User: What chemical problem does this site on SutR, an HTH-type transcriptional regulator, pose for a nanobody?

Target: MSFGKNVKLARIEKKLSLQELASLSGVSVSMLSKIERGEKTPTIRVAAQIAQGLRLSISYLLNDDFHASVSIVKKNQRKVLYDPVSKIESLIVSPANDVSALKIFQVSLPKSASTGTLPPLNAGGRIYLIVAKGKITVLLDSGIYDLAEGDCILFDANVTHEILNSGDDEAQYFSINDRYGLKLIPPAEFE

Starting binder: QVQLVESGGGLVQAGDSLTLSCAASGRIDDRSYFGWFRQHPGKEREFVASIHWRFGVKYYADSVKGRFTISRDDVKNMVYLQMNSLKPEDTAVYYCAATRRGYRYAVAGSYDYWGQGTQVTVSS

The two are predicted to dock like this:
Amino acid sequence: MSFGKNVKLARIEKKLSLQELASLSGVSVSMLSKIERGEKTPTIRVAAQIAQGLRLSISYLLNDDFHASVSIVKKNQRKVLYDPVSKIESLIVSPANDVSALKIFQVSLPKSASTGTLPPLNAGGRIYLIVAKGKITVLLDSGIYDLAEGDCILFDANVTHEILNSGDDEAQYFSINDRYGLKLIPPAEFE
Amino acid sequence: QVQLVESGGGLVQAGDSLTLSCAASGRIDDRSYFGWFRQHPGKEREFVASIHWRFGVKYYADSVKGRFTISRDDVKNMVYLQMNSLKPEDTAVYYCAATRRGYRYAVAGSYDYWGQGTQVTVSS
Repeated sequence: MSFGKNVKLARIEKKLSLQELASLSGVSVSMLSKIERGEKTPTIRVAAQIAQGLRLSISYLLNDDFHASVSIVKKNQRKVLYDPVSKIESLIVSPANDVSALKIFQVSLPKSASTGTLPPLNAGGRIYLIVAKGKITVLLDSGIYDLAEGDCILFDANVTHEILNSGDDEAQYFSINDRYGLKLIPPAEFE
Repeated sequence: QVQLVESGGGLVQAGDSLTLSCAASGRIDDRSYFGWFRQHPGKEREFVASIHWRFGVKYYADSVKGRFTISRDDVKNMVYLQMNSLKPEDTAVYYCAATRRGYRYAVAGSYDYWGQGTQVTVSS
């Protein structure tokens, strides 16, 4: 896979013309076209300009998996984080995508277990937490929030928090961690 | 380092009430859990109740729910166990305990600091 093929895929995915990418990157349309077709290998400087114009890293554009618009994490490929002291198991459910600000975990809490105090995410970070099984309690400076199976809480994750199993059996929840905050796109007006 | 001293144990009759106290000294981390455990003769310590120091969230063993109340006073650094409707099967040595890094707040192995215990005897 060439850098140029990934540049073209990224440009089309972001709905940019060659002229628009040329304006954003400071690289001529002719040069971009040659690079995308594989007729010319860019210098490191030119590659960095293109990456900045696309708002992507050079390493992302060199990744063999870049051109895949669909990513699947199979059950046997998931990464597992296990704490032997608390016996809490965390599964990384979302695909490994270093450019995504959003990660999804499935967390299993044994009876009478707590995560302990968890550190904040980056400024502007948000957490959506959805109870898949049992009952949990979320401890925040703003209050104590009891959640039952199926409930969802959204909170600003720029503060410390603690999540504990408040029920009589194992609890499970999904945590959707938005480390930098998703930019809101206004909904299209309904017609 | 936290030091814990229990008091308030004694001999009572079934149906009576008794309040145990636990004086905590040293540096208390407000993220700690404090708990009461009890040990019947010849048996392992069993969970009775716990409380999150900062948030005051409380937990009880099924055998004591509705009869026992755990509380704390963060000005006096005290933890209390109010025991109502006492039964002969509540006879045990009662221990106050605190976590430093424990995350299994109803499991004795998660508790790092322990008092010396106070005897509670409930006669029929």

Model: The site mixes exposed hydrophobic side chains with charged groups and loops rich in serine and threonine. A binder must cover the greasy parts while compensating polar groups for the water they lose. All structures and effects on binding here are computed, so they are plausible estimates rather than measurements. Numbering is sequential along each chain, not by an antibody scheme.

User: What does R54N/Y59R/R104V do to the binder?

Model: Arg54 forms a salt bridge with target Asp141, Tyr59 rests on target Leu164, and Arg104 touches target Ser86, Ala113 and the Lys111 backbone. The mutant is predicted to be severely damaging. No reliable complex emerges, perhaps because several anchors go at once. The starting design remains the baseline.

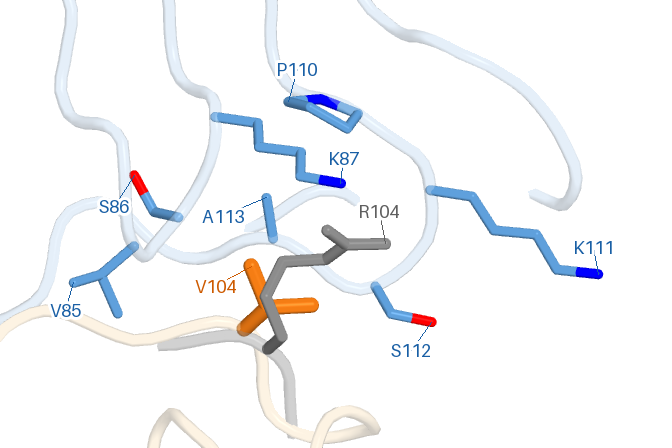
R104V near target Ser86, Lys111 and Ala113, with the old side chain gray, the new orange and target residues blue. Only one of the repeated predictions is pictured each time, with dashes for its possible hydrogen bonds; the text counts only contacts that most of the models share.

User: And Y33I/Y103G?

Model: Tyr33 hydrogen-bonds to target Glu162. Tyr103 covers target Val85, Ser86, Thr115 and Gly116, pairing backbones with Ser114. These replacements are predicted to be advantageous and enter the baseline. Ile33 has no lasting contact, Gly103 keeps the backbone bond, and binder Arg31 gains salt bridges to target Asp141 and Glu162. Removing the rings may let the loops resettle, although binder Arg104 now approaches the similarly charged target Lys87.

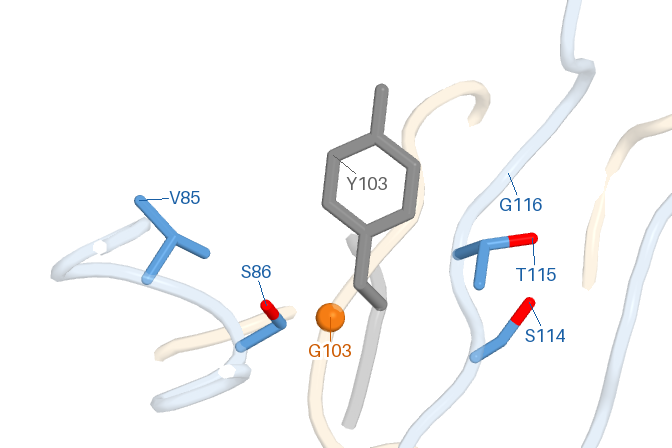
Y103G beside target Val85, Ser86 and Ser114.

User: What about H52Y/R104I?

Model: His52 touches target Leu139 and hydrogen-bonds to Glu162; Arg104 lies against target Ser86, Lys87 and Ala113. The pair is predicted to be very damaging and is dropped. Tyr52 keeps both partners and Ile104 meets target Pro110, but binder Arg31 loses its salt bridges, possibly displaced by the larger ring.

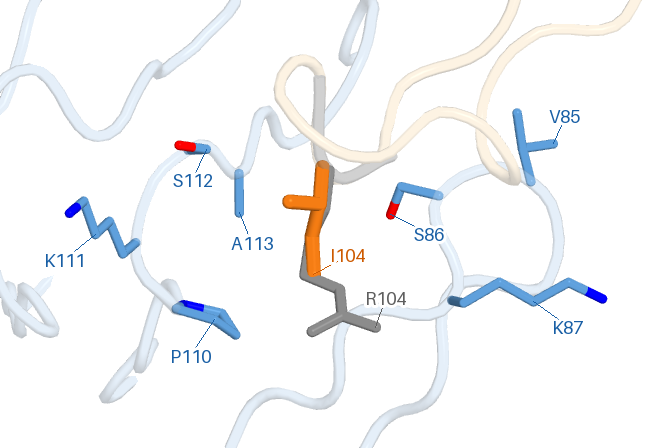
R104I near target Lys87 and Pro110.

User: How does F55G/Y105T fare?

Model: Phe55 covers target Leu139, Leu140 and Ile144, while Tyr105 pairs backbones with target Ser112. This is predicted to be damaging, so the baseline stays. Thr105 adds hydrogen bonds to Ser112, but Gly55 only grazes the hydrophobic patch and binder Arg54 loses its salt bridge. Those losses may outweigh the gain.

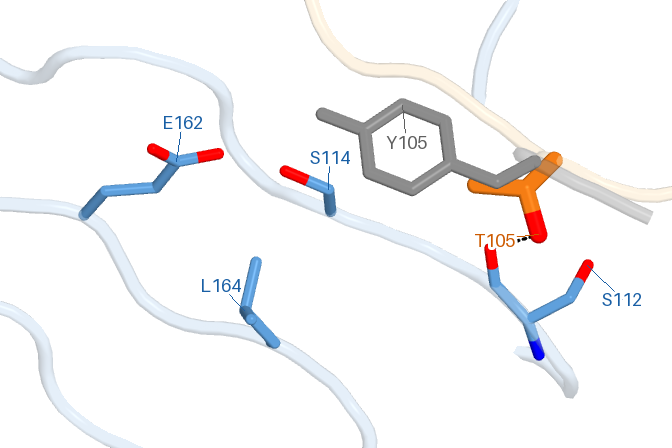
Y105T beside target Ser112 and Ser114.

User: And F55V/R104I/S110L?

Model: Phe55 covers that same patch, Arg104 sits by target Lys87, and binder Ser110 skims target Val85. Predicted to be advantageous, this mutant becomes the baseline. Val55 still covers target Leu139 and Ile144, Ile104 fits against target Ser86, Lys87 and Pro110, and binder Leu110 finds no steady partner. Relieving charge repulsion plausibly helps, despite lost salt bridges from binder Arg31 to target Glu162 and binder Arg54 to target Asp141. No single replacement can be credited.

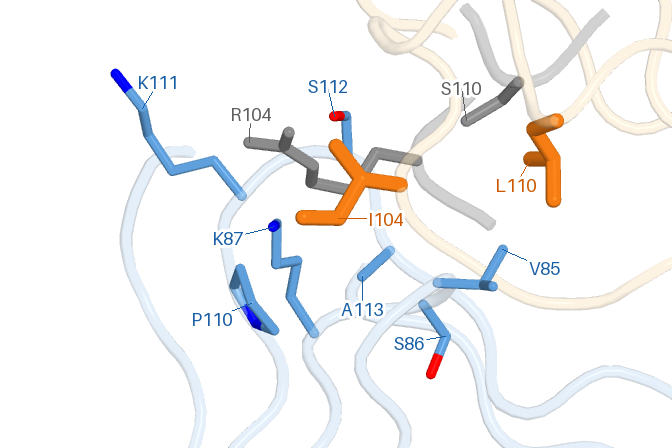
R104I/S110L with target Val85, Lys87 and Pro110.

User: What happens with Y59W/Y105T?

Model: Both tyrosines touch target Ser112; Tyr105 also pairs with its backbone and contacts target Ser114. The combination is predicted to be advantageous and is carried forward. Trp59 spans target Ser112 and Leu164 and hydrogen-bonds to the Asn165 backbone. Thr105 keeps the pairing and adds a side-chain bond to the Ser112 backbone. Both seem to satisfy exposed backbone groups.

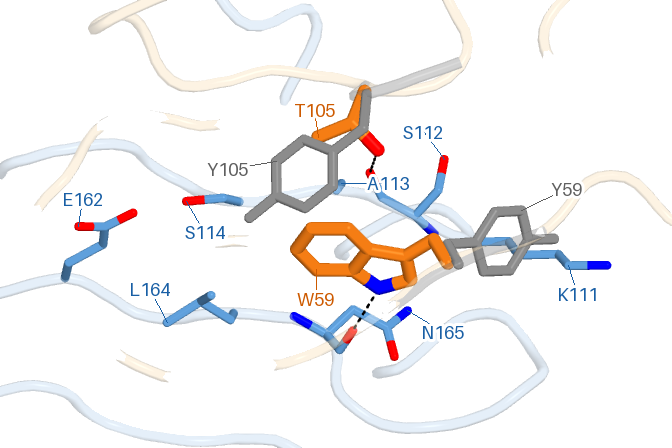
Y59W/Y105T with target Ser112, Leu164 and Asn165.

User: And H52R/G103R?

Model: His52 bonds to target Glu162 and now touches Leu164; Gly103 pairs with target Ser114. The arginines are predicted to be severely damaging and are discarded. The binder has no dependable placement, suggesting that long charged side chains fit poorly at one or both positions.

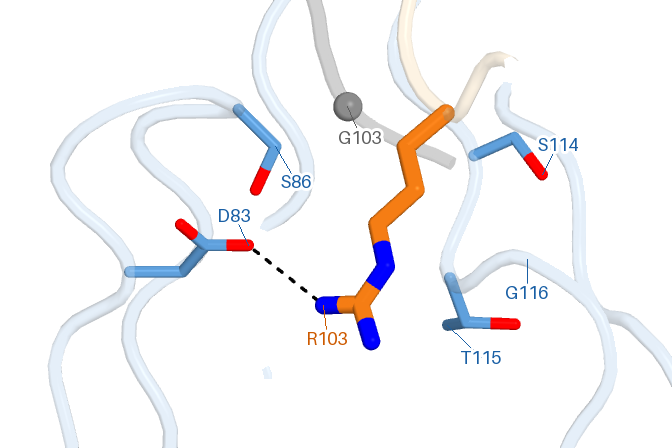
G103R near target Ser86 and Ser114.

User: What of G103S/T105R?

Model: Gly103 and Thr105 hold the target backbone at Ser114 and Ser112. Replacing them is predicted to be highly damaging, leaving the baseline unchanged. The complex is too uncertain to read, though disturbed backbone pairing is a possible cause.

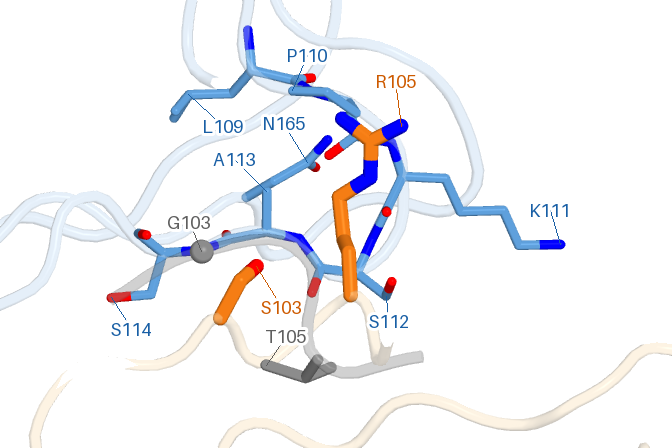
G103S/T105R overlaid on the baseline pose, near target Ser112 and Ser114.

User: How about H52Y/V57I/W59Y?

Model: His52 contacts target Glu162 and Leu164, Val57 target Ser166, and Trp59 target Ser112, Leu164 and Asn165. This set is predicted to be very damaging and is dropped. Ile57 keeps its contact, but Tyr52 loses Glu162 and Tyr59 loses Leu164. These losses may matter, as may a broken salt bridge between binder Lys65 and target Asp168.

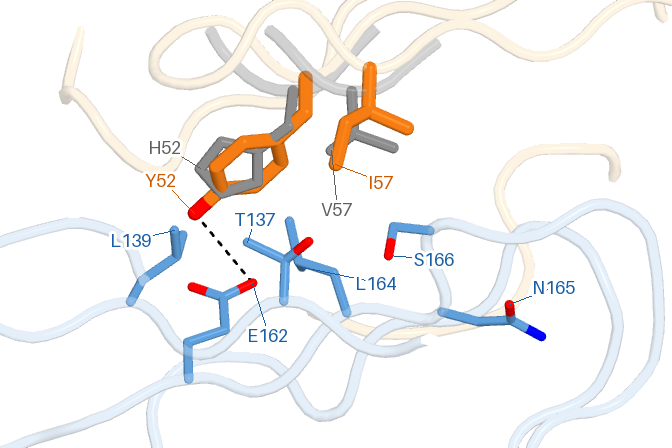
H52Y/V57I with target Glu162, Leu164 and Ser166.

User: And H52P/V55R?

Model: His52 bonds to target Glu162, and Val55 covers target Leu139 and Ile144. The baseline stays, as the mutant is predicted to be severely damaging. No trustworthy arrangement appears. Proline cannot supply histidine's hydrogen bond and arginine brings charge to a greasy patch, so either could be responsible.

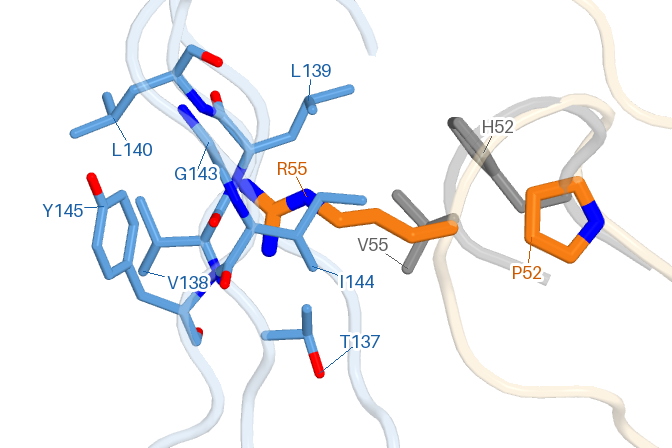
H52P/V55R superimposed on the baseline pose, near target Leu139 and Ile144.

User: What does H52Y/T105L do?

Model: His52 engages target Glu162 and Leu164, while Thr105 grips target Ser112. This pair is predicted to be strongly damaging and is set aside. Tyr52 retains its partners, but binder Arg31 loses target Leu139 and Asp141. Leu105 keeps the backbone pairing without the hydroxyl bond. Every mutant with Tyr52 loses a salt bridge elsewhere, hinting that its bulk shifts the interface.

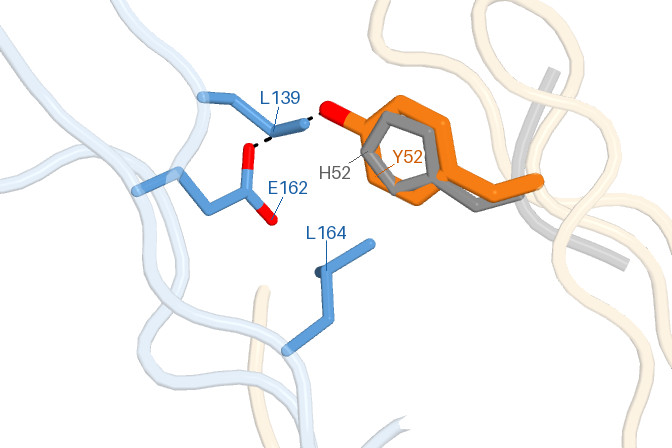
H52Y among target Leu139, Glu162 and Leu164.

User: And G102P/I104G?

Model: Gly102 skims target Ser86 and Ser114 through Gly116; Ile104 rests on target Lys87 and Pro110. The change is predicted to be very damaging and is not kept. Both new residues only brush the target, although binder Leu110 gains target Val85. Lost isoleucine packing or proline's rigid backbone could explain it.

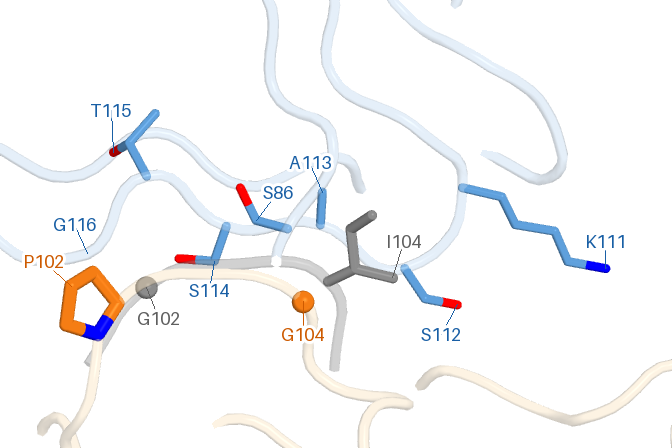
G102P/I104G near target Ser86, Ala113 and Thr115.

User: What about I33S/G102K/A106L?

Model: All make glancing contacts: Ile33 with target Ser114, Gly102 with the loop around it, and Ala106 with target Ser112. Together the replacements are predicted to be severely damaging, so the baseline holds. Without a credible complex, contacts cannot explain why.

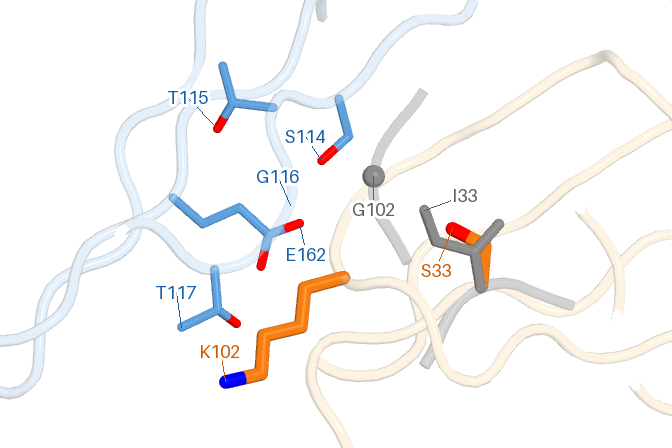
I33S/G102K placed on the baseline pose, near target Ser114 and Glu162.

User: And R101S/G103R/T105V?

Model: Arg101 grazes target Val85, while Gly103 and Thr105 pair with target Ser114 and Ser112. Predicted to be highly damaging, the mutant is discarded. Ser101 bonds to target Glu162, Arg103 meets target Val85, and Val105 touches Ser112, but both backbone pairings vanish. Binder Ile104 now pairs with Val85, suggesting that the CDR3 loop has slipped.

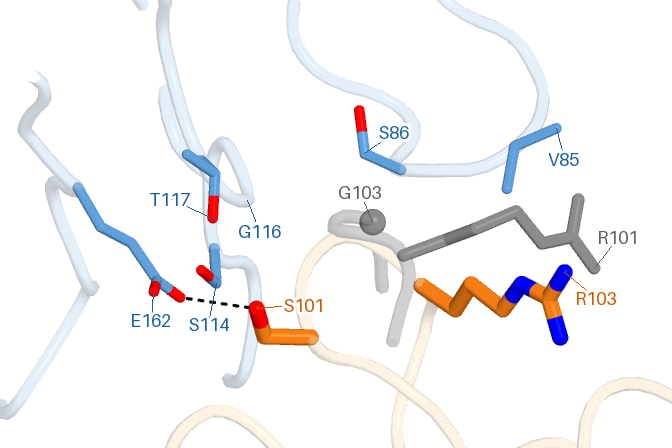
R101S/G103R with target Val85, Ser114 and Glu162.

User: How does R31V/W59Y/T105L fare?

Model: Arg31 engages target Thr117, Leu139 and Asp141; Trp59 spans target Ser112, Leu164 and Asn165; Thr105 bonds to Ser112. The mutant is predicted to be damaging and is not adopted. Val31 has no stable partner, Tyr59 touches only target Lys111 and Ser112, and Leu105 keeps its backbone pairing. Lost polar side-chain bonds probably contribute.

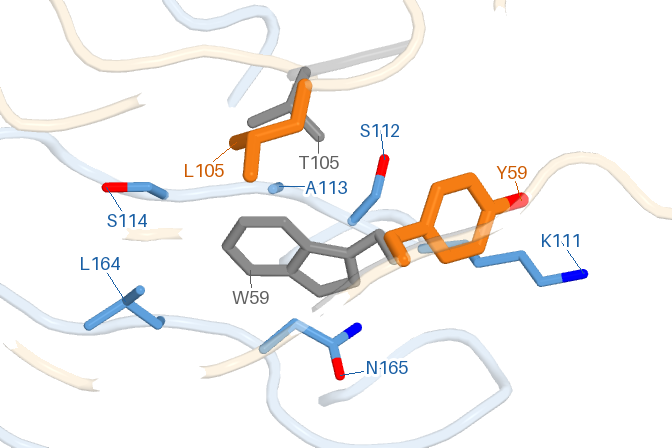
W59Y/T105L near target Lys111, Ser112 and Asn165.

User: And W59L/G102L?

Model: Trp59 bridges target Ser112, Leu164 and Asn165, and Gly102 lightly touches the loop around target Thr115. The leucines are predicted to be severely damaging, and neither is kept. Placement becomes uncertain; leucine may be too small for one position and too bulky for the other.

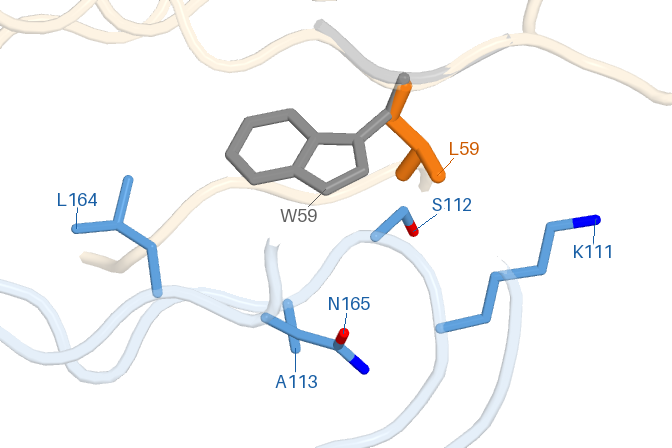
W59L overlaid on the baseline pose, beside target Ser112, Leu164 and Asn165.

User: What about G102D/I104V?

Model: Gly102 skims that same loop, and Ile104 contacts target Lys87 and Pro110. This pair is predicted to be very damaging and is dropped. Val104 keeps those contacts and pairs backbones with target Ser86. Asp102 presses on target Thr115 and approaches target Asp83, while binder Trp59 loses target Leu164. Charge repulsion is a likely contributor.

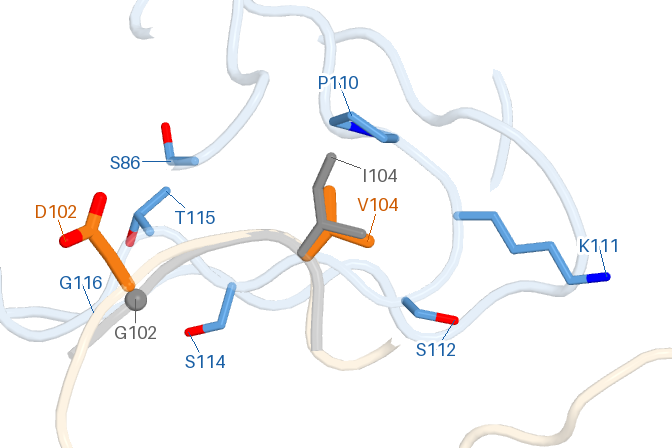
G102D/I104V near target Ser86, Pro110 and Thr115.

User: Which design is best overall, and what does this target want?

Model: The best carries Y33I/F55V/Y59W/Y103G/R104I/Y105T/S110L, a combination predicted to be strongly advantageous over the start.

Final binder: QVQLVESGGGLVQAGDSLTLSCAASGRIDDRSIFGWFRQHPGKEREFVASIHWRVGVKWYADSVKGRFTISRDDVKNMVYLQMNSLKPEDTAVYYCAATRRGGITAVAGLYDYWGQGTQVTVSS

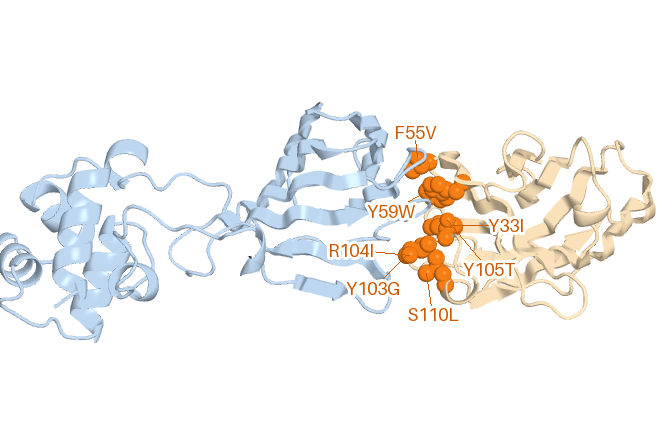
The final complex, target pale blue and binder pale orange, with side chains that differ from the start as orange spheres.

The predictions favor a CDR3 that lies along the target backbone, with binder Gly103 pairing with target Ser114 and binder Thr105 holding target Ser112 through both backbone and hydroxyl. They favor glycine at binder position 102 and an uncharged, hydrophobic isoleucine at 104, against target Lys87 and Pro110.

Elsewhere in the binder, they favor a compact hydrogen-bonding His52 at target Glu162, a hydrophobic Val55 over target Leu139 and Ile144, and a broad Trp59 reaching target Leu164 and the Asn165 backbone. Complementary charges complete the modelled interface: binder Arg31, Asp62 and Lys65 meet target Asp141, Lys111 and Asp168, respectively.

The predictions argue against replacing the binder's glycines at 102 and 103, enlarging His52, stripping the side chain from 55 or 104, or giving up the hydrogen bonds of Trp59 and Thr105. Because every mutant combines replacements, each single-position preference remains an inference.